# Side-chain preferences at the interface of a minibinder and a restriction endonuclease subunit

## The starting design

The starting design was a 63-residue minibinder that set three helices against a restriction endonuclease subunit S from Staphylococcus, possibly a single domain of that protein.

Target sequence: MKIKLQQKINIISGSLISRLKQVEDGKTYDIYDQNRLAIDNDVVLDTKENYRKVTIDQKCNATKVYGGEIVLNMMSGECVIVSSINKPMILPYNYVILEPKSADILKEFIVYWFSYSDDAKSQIEESLQGSTKVKKISLQSLKSFEIEVPTLRKQEVLSKIFKKRKDLKRLQQQKELLERKKMSLVLKELEV

Starting binder sequence: DDDDDDILALFLSDDLTEEQVDFISDWVFIKMAGLSPEEADALLEFLFDVDDDNRRRRRRRRR

This is the structural model for those sequences.
């Protein structure tokens, strides 16, 4: 049975960074960005993480994202579970947090649906084509996305397969990175 | 082959045990490990789509 996304999932908008009042004596946060999204999607980076920062006072009500939460990029349709982080990050406006309302829909299934289902791909494509100036999924469109939720056991199968696929992909990227580093060392050895 | 068809039929069933969930996921992982990245992504797309199509066919036959 197809349902509207908002029936099972809370959608929490990110913050407009330009609206945040920065102060010198506040708390400093890293800003979630596409590099972080790539890390959360198990893309192997060979450089250190370096994030834009914002310093805001504690009364500023900026959207924060924590490890284990689902993030959706509203401009691309990319969807990930945020990996373990020590401190929350400030989430910019082009992202949303997707929060399951109950245990009858798994976080991993949501990410899998956005990543692999034809229904998600079609609805994302239609939403982006309907945008005039800025190609972005609107919040209202996202709330109305239709999703068919299988039984919890089938969600568990798909979630486990998805996790294993991500692990395999990460290992292949690590192997490729090491092969390139090995080749670079060999070429340096041949230089006169 | 015949084993892959049996695993697919099991995945499409309505009543999976926790043991069957683990078995199916491990079977598919072994298959993925022998595939190119593009083929593995296609397998993931296939598994969701085949279950969705099966639920739609079952509804149409019941009406």
């Amino acid at each position: 049975m197809k349902i509207k996304l908002q029936q099972k999932i809370n959608i929490i908008s990110g913050s407009l960074i330009s609206r945040l009042k920065q102060v010198e004596d506040g708390k400093t946060y890293d800003i979630y960005d596409q590099n972080r999204l790539a890390i959360d999607n198990d893309v192997v980076l060979d450089t250190k993480e370096n994030y834009r920062k914002v310093t805001i006072d504690q009364k500023c009500n900026a959207t924060k994202v924590y490890g284990g939460e689902i993030v959706l990029n509203m401009m691309s349709g990319e969807c990930v579970i945020v990996s373990s982080i020590n401190k929350p990050m400030i989430l910019p406006y082009n992202y949303v947090i997707l929060e399951p309302k109950s245990a009858d829909i798994l976080k991993e299934f949501i990410v899998y649906w956005f990543s692999y289902s034809d229904d998600a791909k079609s609805q994302i494509e239609e939403s982006l084509q309907g945008s005039t100036k800025v190609k972005k999924i609107s919040l209202q469109s996202l709330k109305s996305f239709e999703i068919e939720v299988p039984t919890l056991r089938k969600q568990e199968v798909l979630s486990k397969i998805f996790k294993k696929r991500k692990d395999l992909k990460r290992l292949q990227q690590q192997k490729e990175l090491l092969e390139r580093k090995k080749m670079s060392l060999v070429l340096k050895e041949l230089e006169v | 082959d015949d084993d892959d068809d049996d695993i697919l039929a099991l995945f499409l069933s309505d009543d999976l045990t926790e043991e069957q969930v683990d078995f199916i996921s491990d079977w598919v992982f072994i298959k993925m490990a022998g595939l190119s990245p593009e083929e593995a992504d296609a397998l993931l797309e296939f598994l969701f789509d085949v279950d969705d199509d099966n639920r739609r066919r079952r509804r149409r036959r019941r009406r």

Binder helices 1 and 2 lay along a helical stretch of the target from R153 to R165, where the nonpolar V157, L158 and I161 sat among charged side chains. Helix 3 covered an aromatic patch formed by target F109, Y112, W113 and Y116, then ran past the target's acidic D118, D119 and E148.

The structures and effects described here were computed, so a prediction rather than a laboratory measurement decided every outcome. Each variant was compared with the baseline, meaning the best design up to that point.

## Helix 2 along the target's lysines

In the first variant, F29K replaced a binder phenylalanine that rested against target K164. The result was a predicted loss, and the variant could not be placed on the target with confidence. An aromatic ring can lie along the hydrocarbon stem of a lysine, whereas a second lysine probably packed less well and brought like charges together.

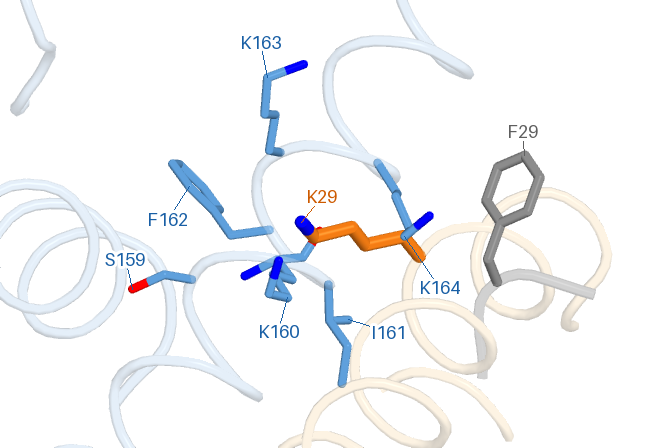
F29K laid onto the earlier design's pose near target K160, I161 and K164, with the old side chain in gray, the new one in orange and target residues in blue. Each close-up shows one of several predicted models, with close polar atoms joined by dashes; the discussion ignores those that don't recur across predictions.

One turn earlier in the helix, S25A removed the hydroxyl of a serine touching target K160. This substitution was expected to enhance affinity and became part of the baseline. A25 kept the same contact, so the benefit may have come from alanine's stronger helix preference and its better match to the nonpolar part of K160.

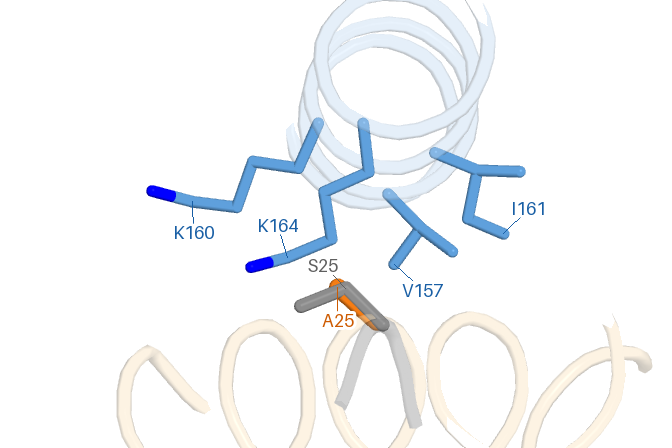
S25A with target V157, K160, I161 and K164.

V21L enlarged a binder valine that was surrounded by target R153, E156, V157 and K160. It was expected to reduce affinity, and V21 stayed. No reliable binding arrangement emerged, leaving the cause uncertain, although leucine's forked end may have fitted poorly among these side chains.

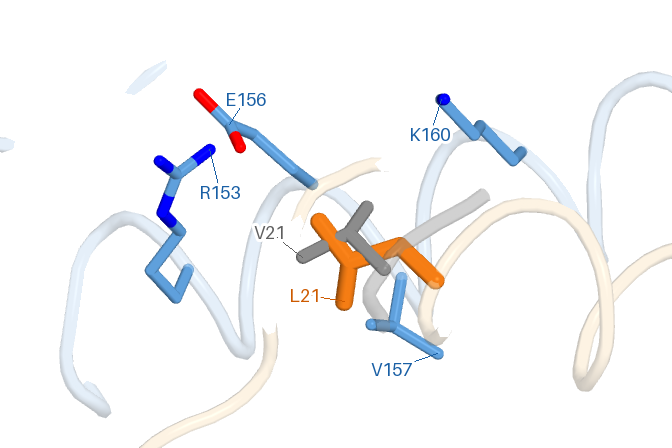
V21L with target R153, E156, V157 and K160.

## Helix 3 over the aromatic patch

Binder L44 nestled among target Y112, Y116, I161, F162 and R165, with a backbone hydrogen bond to Y112. Substituting phenylalanine, L44F, gave a predicted loss and was set aside. The variant's position on the target was uncertain. Although the neighbours were largely aromatic, a rigid ring was plausibly too bulky for the space between them.

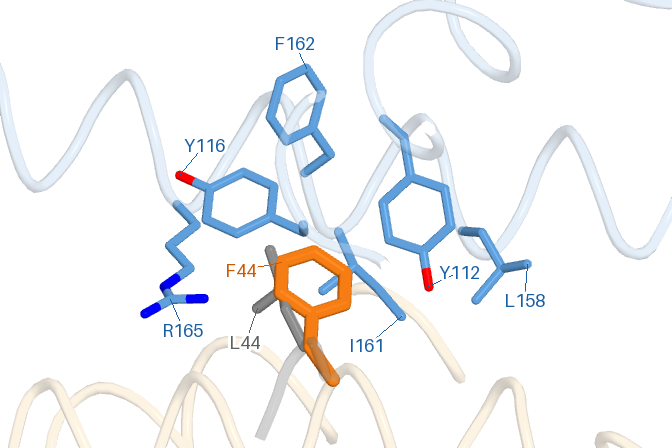
L44F with target Y112, Y116, I161, F162 and R165.

E45A shortened the adjacent glutamate, which touched target Y116 and formed a salt bridge with K121 but also lay close to the acidic D118. A predicted gain followed, and A45 joined the baseline. The alanine still met Y116. Elsewhere, binder A25 reached target K164 and binder F48 reached L158, while M32 lost contact with target I161. Relief of repulsion from D118 may have outweighed the lost salt bridge.

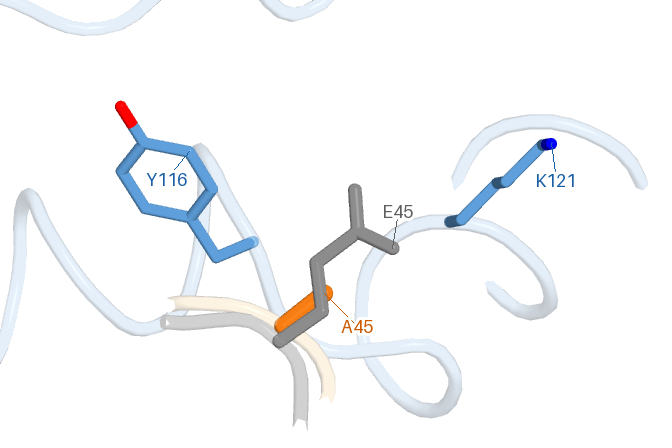
E45A with target Y116 and K121.

L44A trimmed the leucine that, in this baseline, contacted target Y112, Y116, I161 and R165. The predicted loss was large, so leucine remained. A44 touched only target F162, and the hydrogen bond to Y112 disappeared. Binder M32 and F48 picked up nearby contacts, but A25 and M32 both lost target K164. Together, the two substitutions at position 44 suggested a pocket that phenylalanine overfilled and alanine left partly empty.

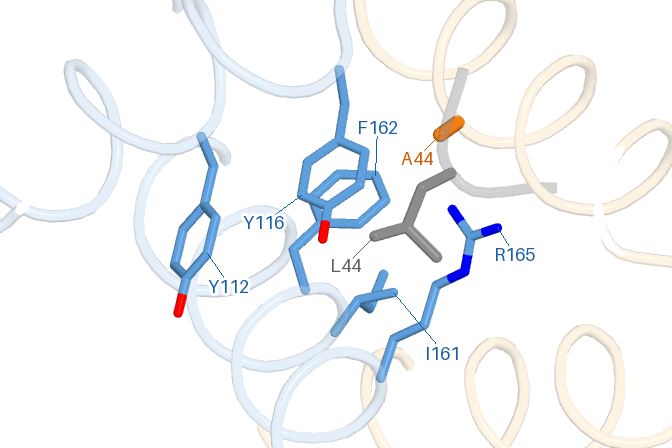
L44A with target Y112, Y116, I161, F162 and R165.

Binder L47 only grazed target Y112 and I161 before it was changed in L47R. This variant was expected to reduce affinity and was not kept. The arginine found no consistent partner, and although binder D41 gained a salt bridge with target K169, L44 no longer packed against Y112. A long, charged side chain at the rim of the nonpolar core may have unsettled the packing beside it.

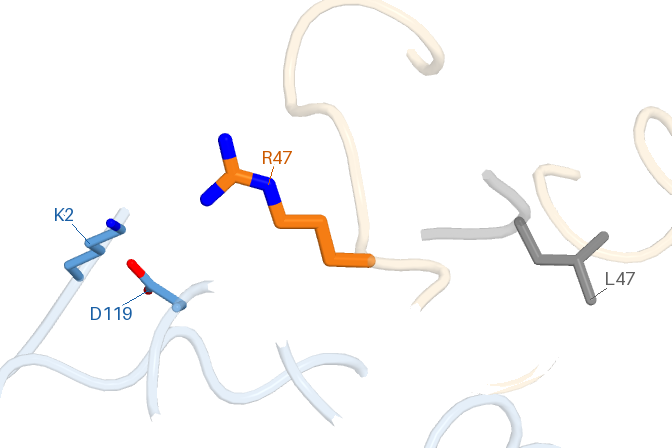
L47R, with the old binder laid onto the new pose and target K2 and D119 drawn.

## Helix 2 and the preceding loop

V21M introduced methionine where the baseline valine now touched target E156, V157 and K160. It produced a large predicted gain and was carried forward. M21 kept those partners and extended to target R153, while binder F11 gained contact with I161 and binder D49 formed a hydrogen bond to the backbone of target D118. Since leucine had brought a predicted loss here, added hydrophobic bulk was an insufficient explanation. Methionine's unbranched, flexible chain probably followed the surface in a way that leucine could not.

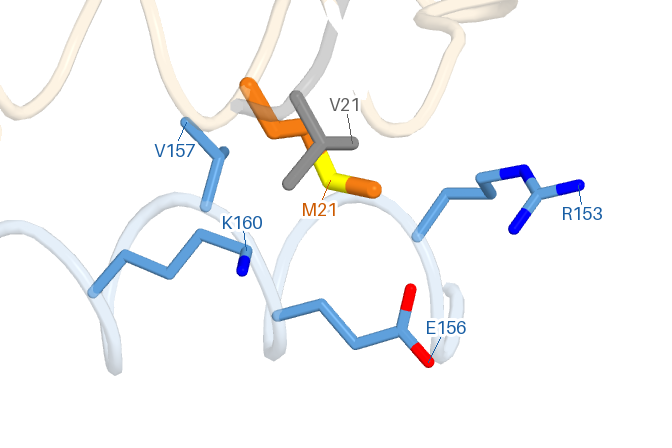
V21M with target R153, E156, V157 and K160.

In the binder loop before helix 2, S13T added a methyl group to a serine joined to target K154 by a backbone hydrogen bond. The outcome was a predicted loss, and S13 was retained. T13 made the same bond, so the contacts offered no explanation. Branching next to the backbone may have strained the loop.

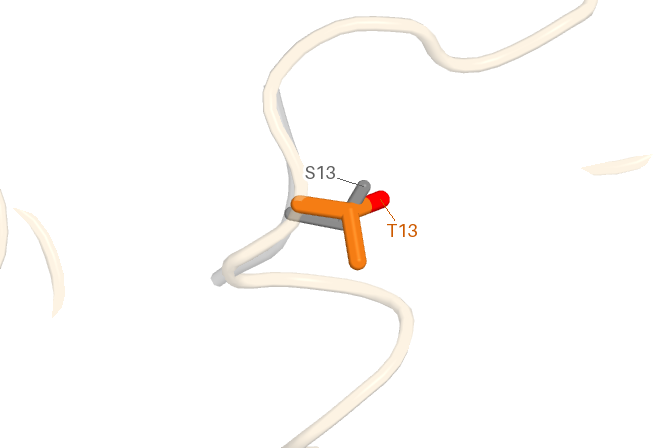
S13T, with no target residue close enough to be drawn.

D22H exchanged the binder aspartate that formed a salt bridge with target K160. It was expected to reduce affinity substantially and was discarded. No dependable model of this complex was obtained. Histidine is mostly uncharged at neutral pH, so losing the negative partner of K160 was the likeliest cause.

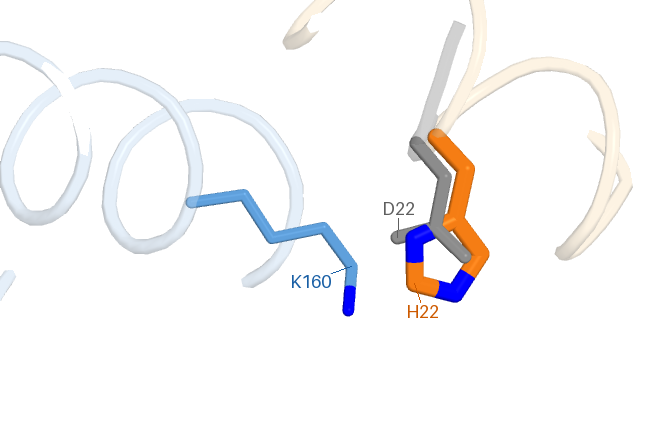
D22H with target K160.

## The acidic patch and the binder's loops

Binder D49 touched target D118 and hydrogen-bonded to its backbone, which placed two negative charges close together. D49N, which swapped the acid for an amide of similar size, was expected to enhance affinity and entered the baseline. N49 formed hydrogen bonds with the backbone of target Y116 and D118 and with the D118 side chain, and it also contacted S117. Binder R55 lost its salt bridge with target E148. The amide probably helped by removing repulsion while supplying a hydrogen-bond donor.

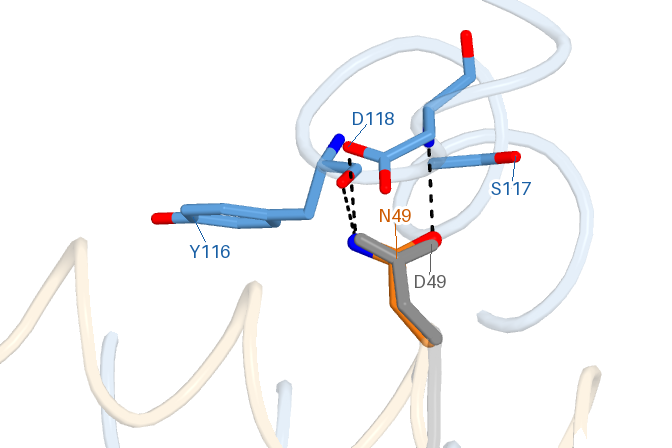
D49N with target Y116, S117 and D118.

D14E lengthened an acidic binder loop residue that just brushed target R153. Predicted affinity was essentially unchanged, and the baseline stood. E14 made no lasting contact with the target, consistent with a position at the periphery of the interface.

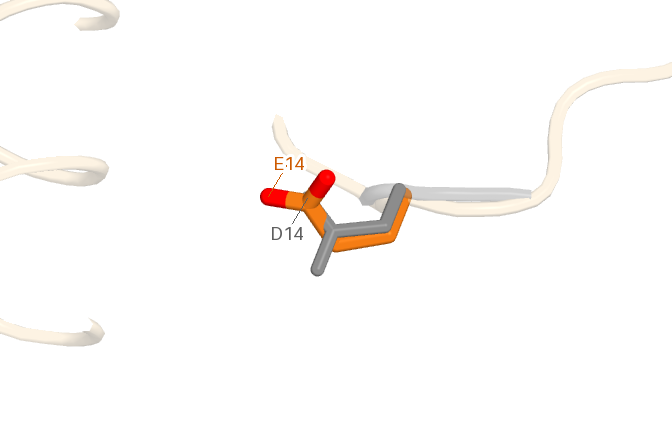
D14E, with no target residue near enough to be shown.

D52M replaced a binder aspartate lying near the like charges of target D119 and E148. The substitution was predicted to be neutral and was not adopted. M52 packed against E148, but neither this contact nor the removal of charge made an evident difference. Repulsion here may already have been softened by the binder's nearby arginines.

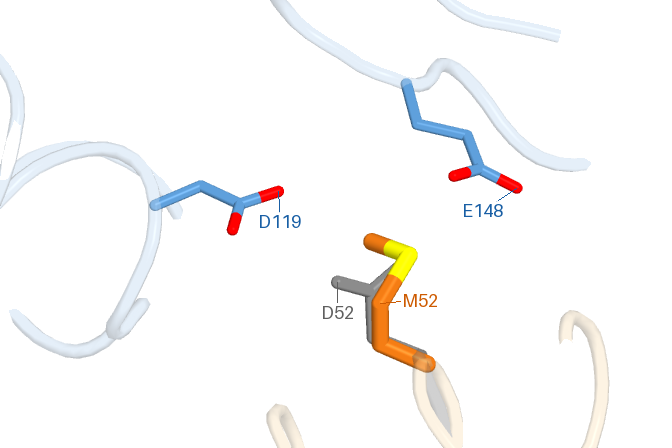
D52M with target D119 and E148.

S13R placed a long, basic side chain at the loop position whose backbone bonded to target K154. It brought no appreciable predicted change, so serine stayed. The hydrogen bond persisted. This tolerance of arginine suggested that threonine's predicted loss had reflected branching near the backbone rather than size.

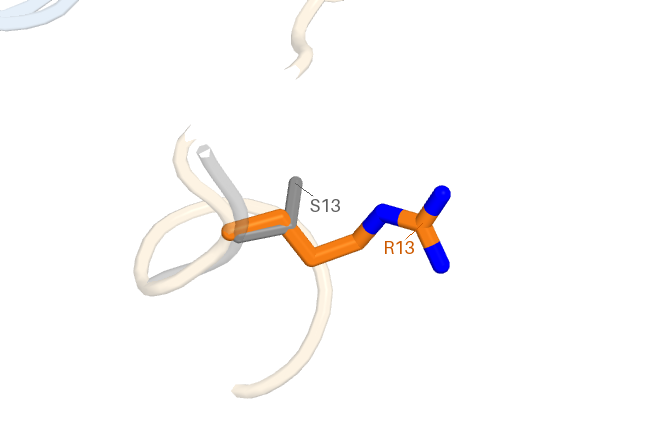
S13R, with no target residue within drawing distance.

L35M altered a leucine between binder helices 2 and 3 that had only marginal contact with target Q172. Affinity was expected to remain about the same, and the substitution was left out. M35 had no steady target partner, so the exchange of one nonpolar side chain for another probably mattered little here.

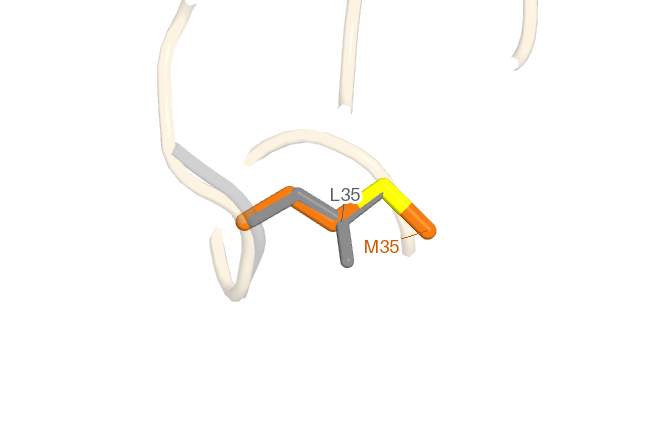
L35M, with no target residue close enough to appear.

## The resulting complex

The best design combined S25A, E45A, V21M and D49N. It showed a large predicted gain over the starting design, and its interface was modelled with confidence.

Final binder sequence: DDDDDDILALFLSDDLTEEQMDFIADWVFIKMAGLSPEEADALLAFLFNVDDDNRRRRRRRRR

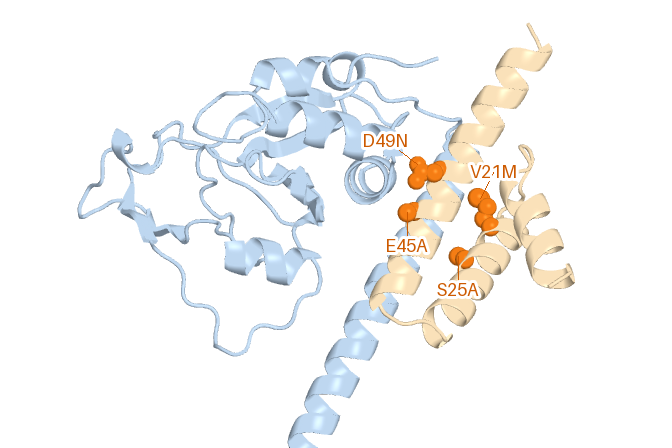
The whole final complex, with the target in pale blue, the binder in pale orange and the side chains that differ from the start as orange spheres.

## What the target wanted from a binder

The predictions favored a closely fitted nonpolar core. At binder position 44, leucine suited the pocket around target Y112, Y116 and I161 better than a larger or a smaller residue. At position 21, flexible methionine was preferred across target R153, E156, V157 and K160. Alanine at 25 and phenylalanine at 29 suited the stems of target K160 and K164. Binder F11 and F48 also contributed extensive modelled packing, although neither was varied.

Around this core, the predictions favored an acid at binder position 22 to pair with target K160. The salt bridges from binder D26, D41 and D51 to target K164, R165 and K154 followed the same pattern but went untested. Beside target D118, neutral residues were preferred to acids, with alanine at binder position 45 and a hydrogen-bonding asparagine at 49.

The choices predicted to be unfavorable were lysine at binder position 29, arginine at 47, leucine at 21, histidine at 22, threonine at 13, and phenylalanine or especially alanine at 44. The substitutions tried at positions 14, 35 and 52, like arginine at 13, had little predicted effect.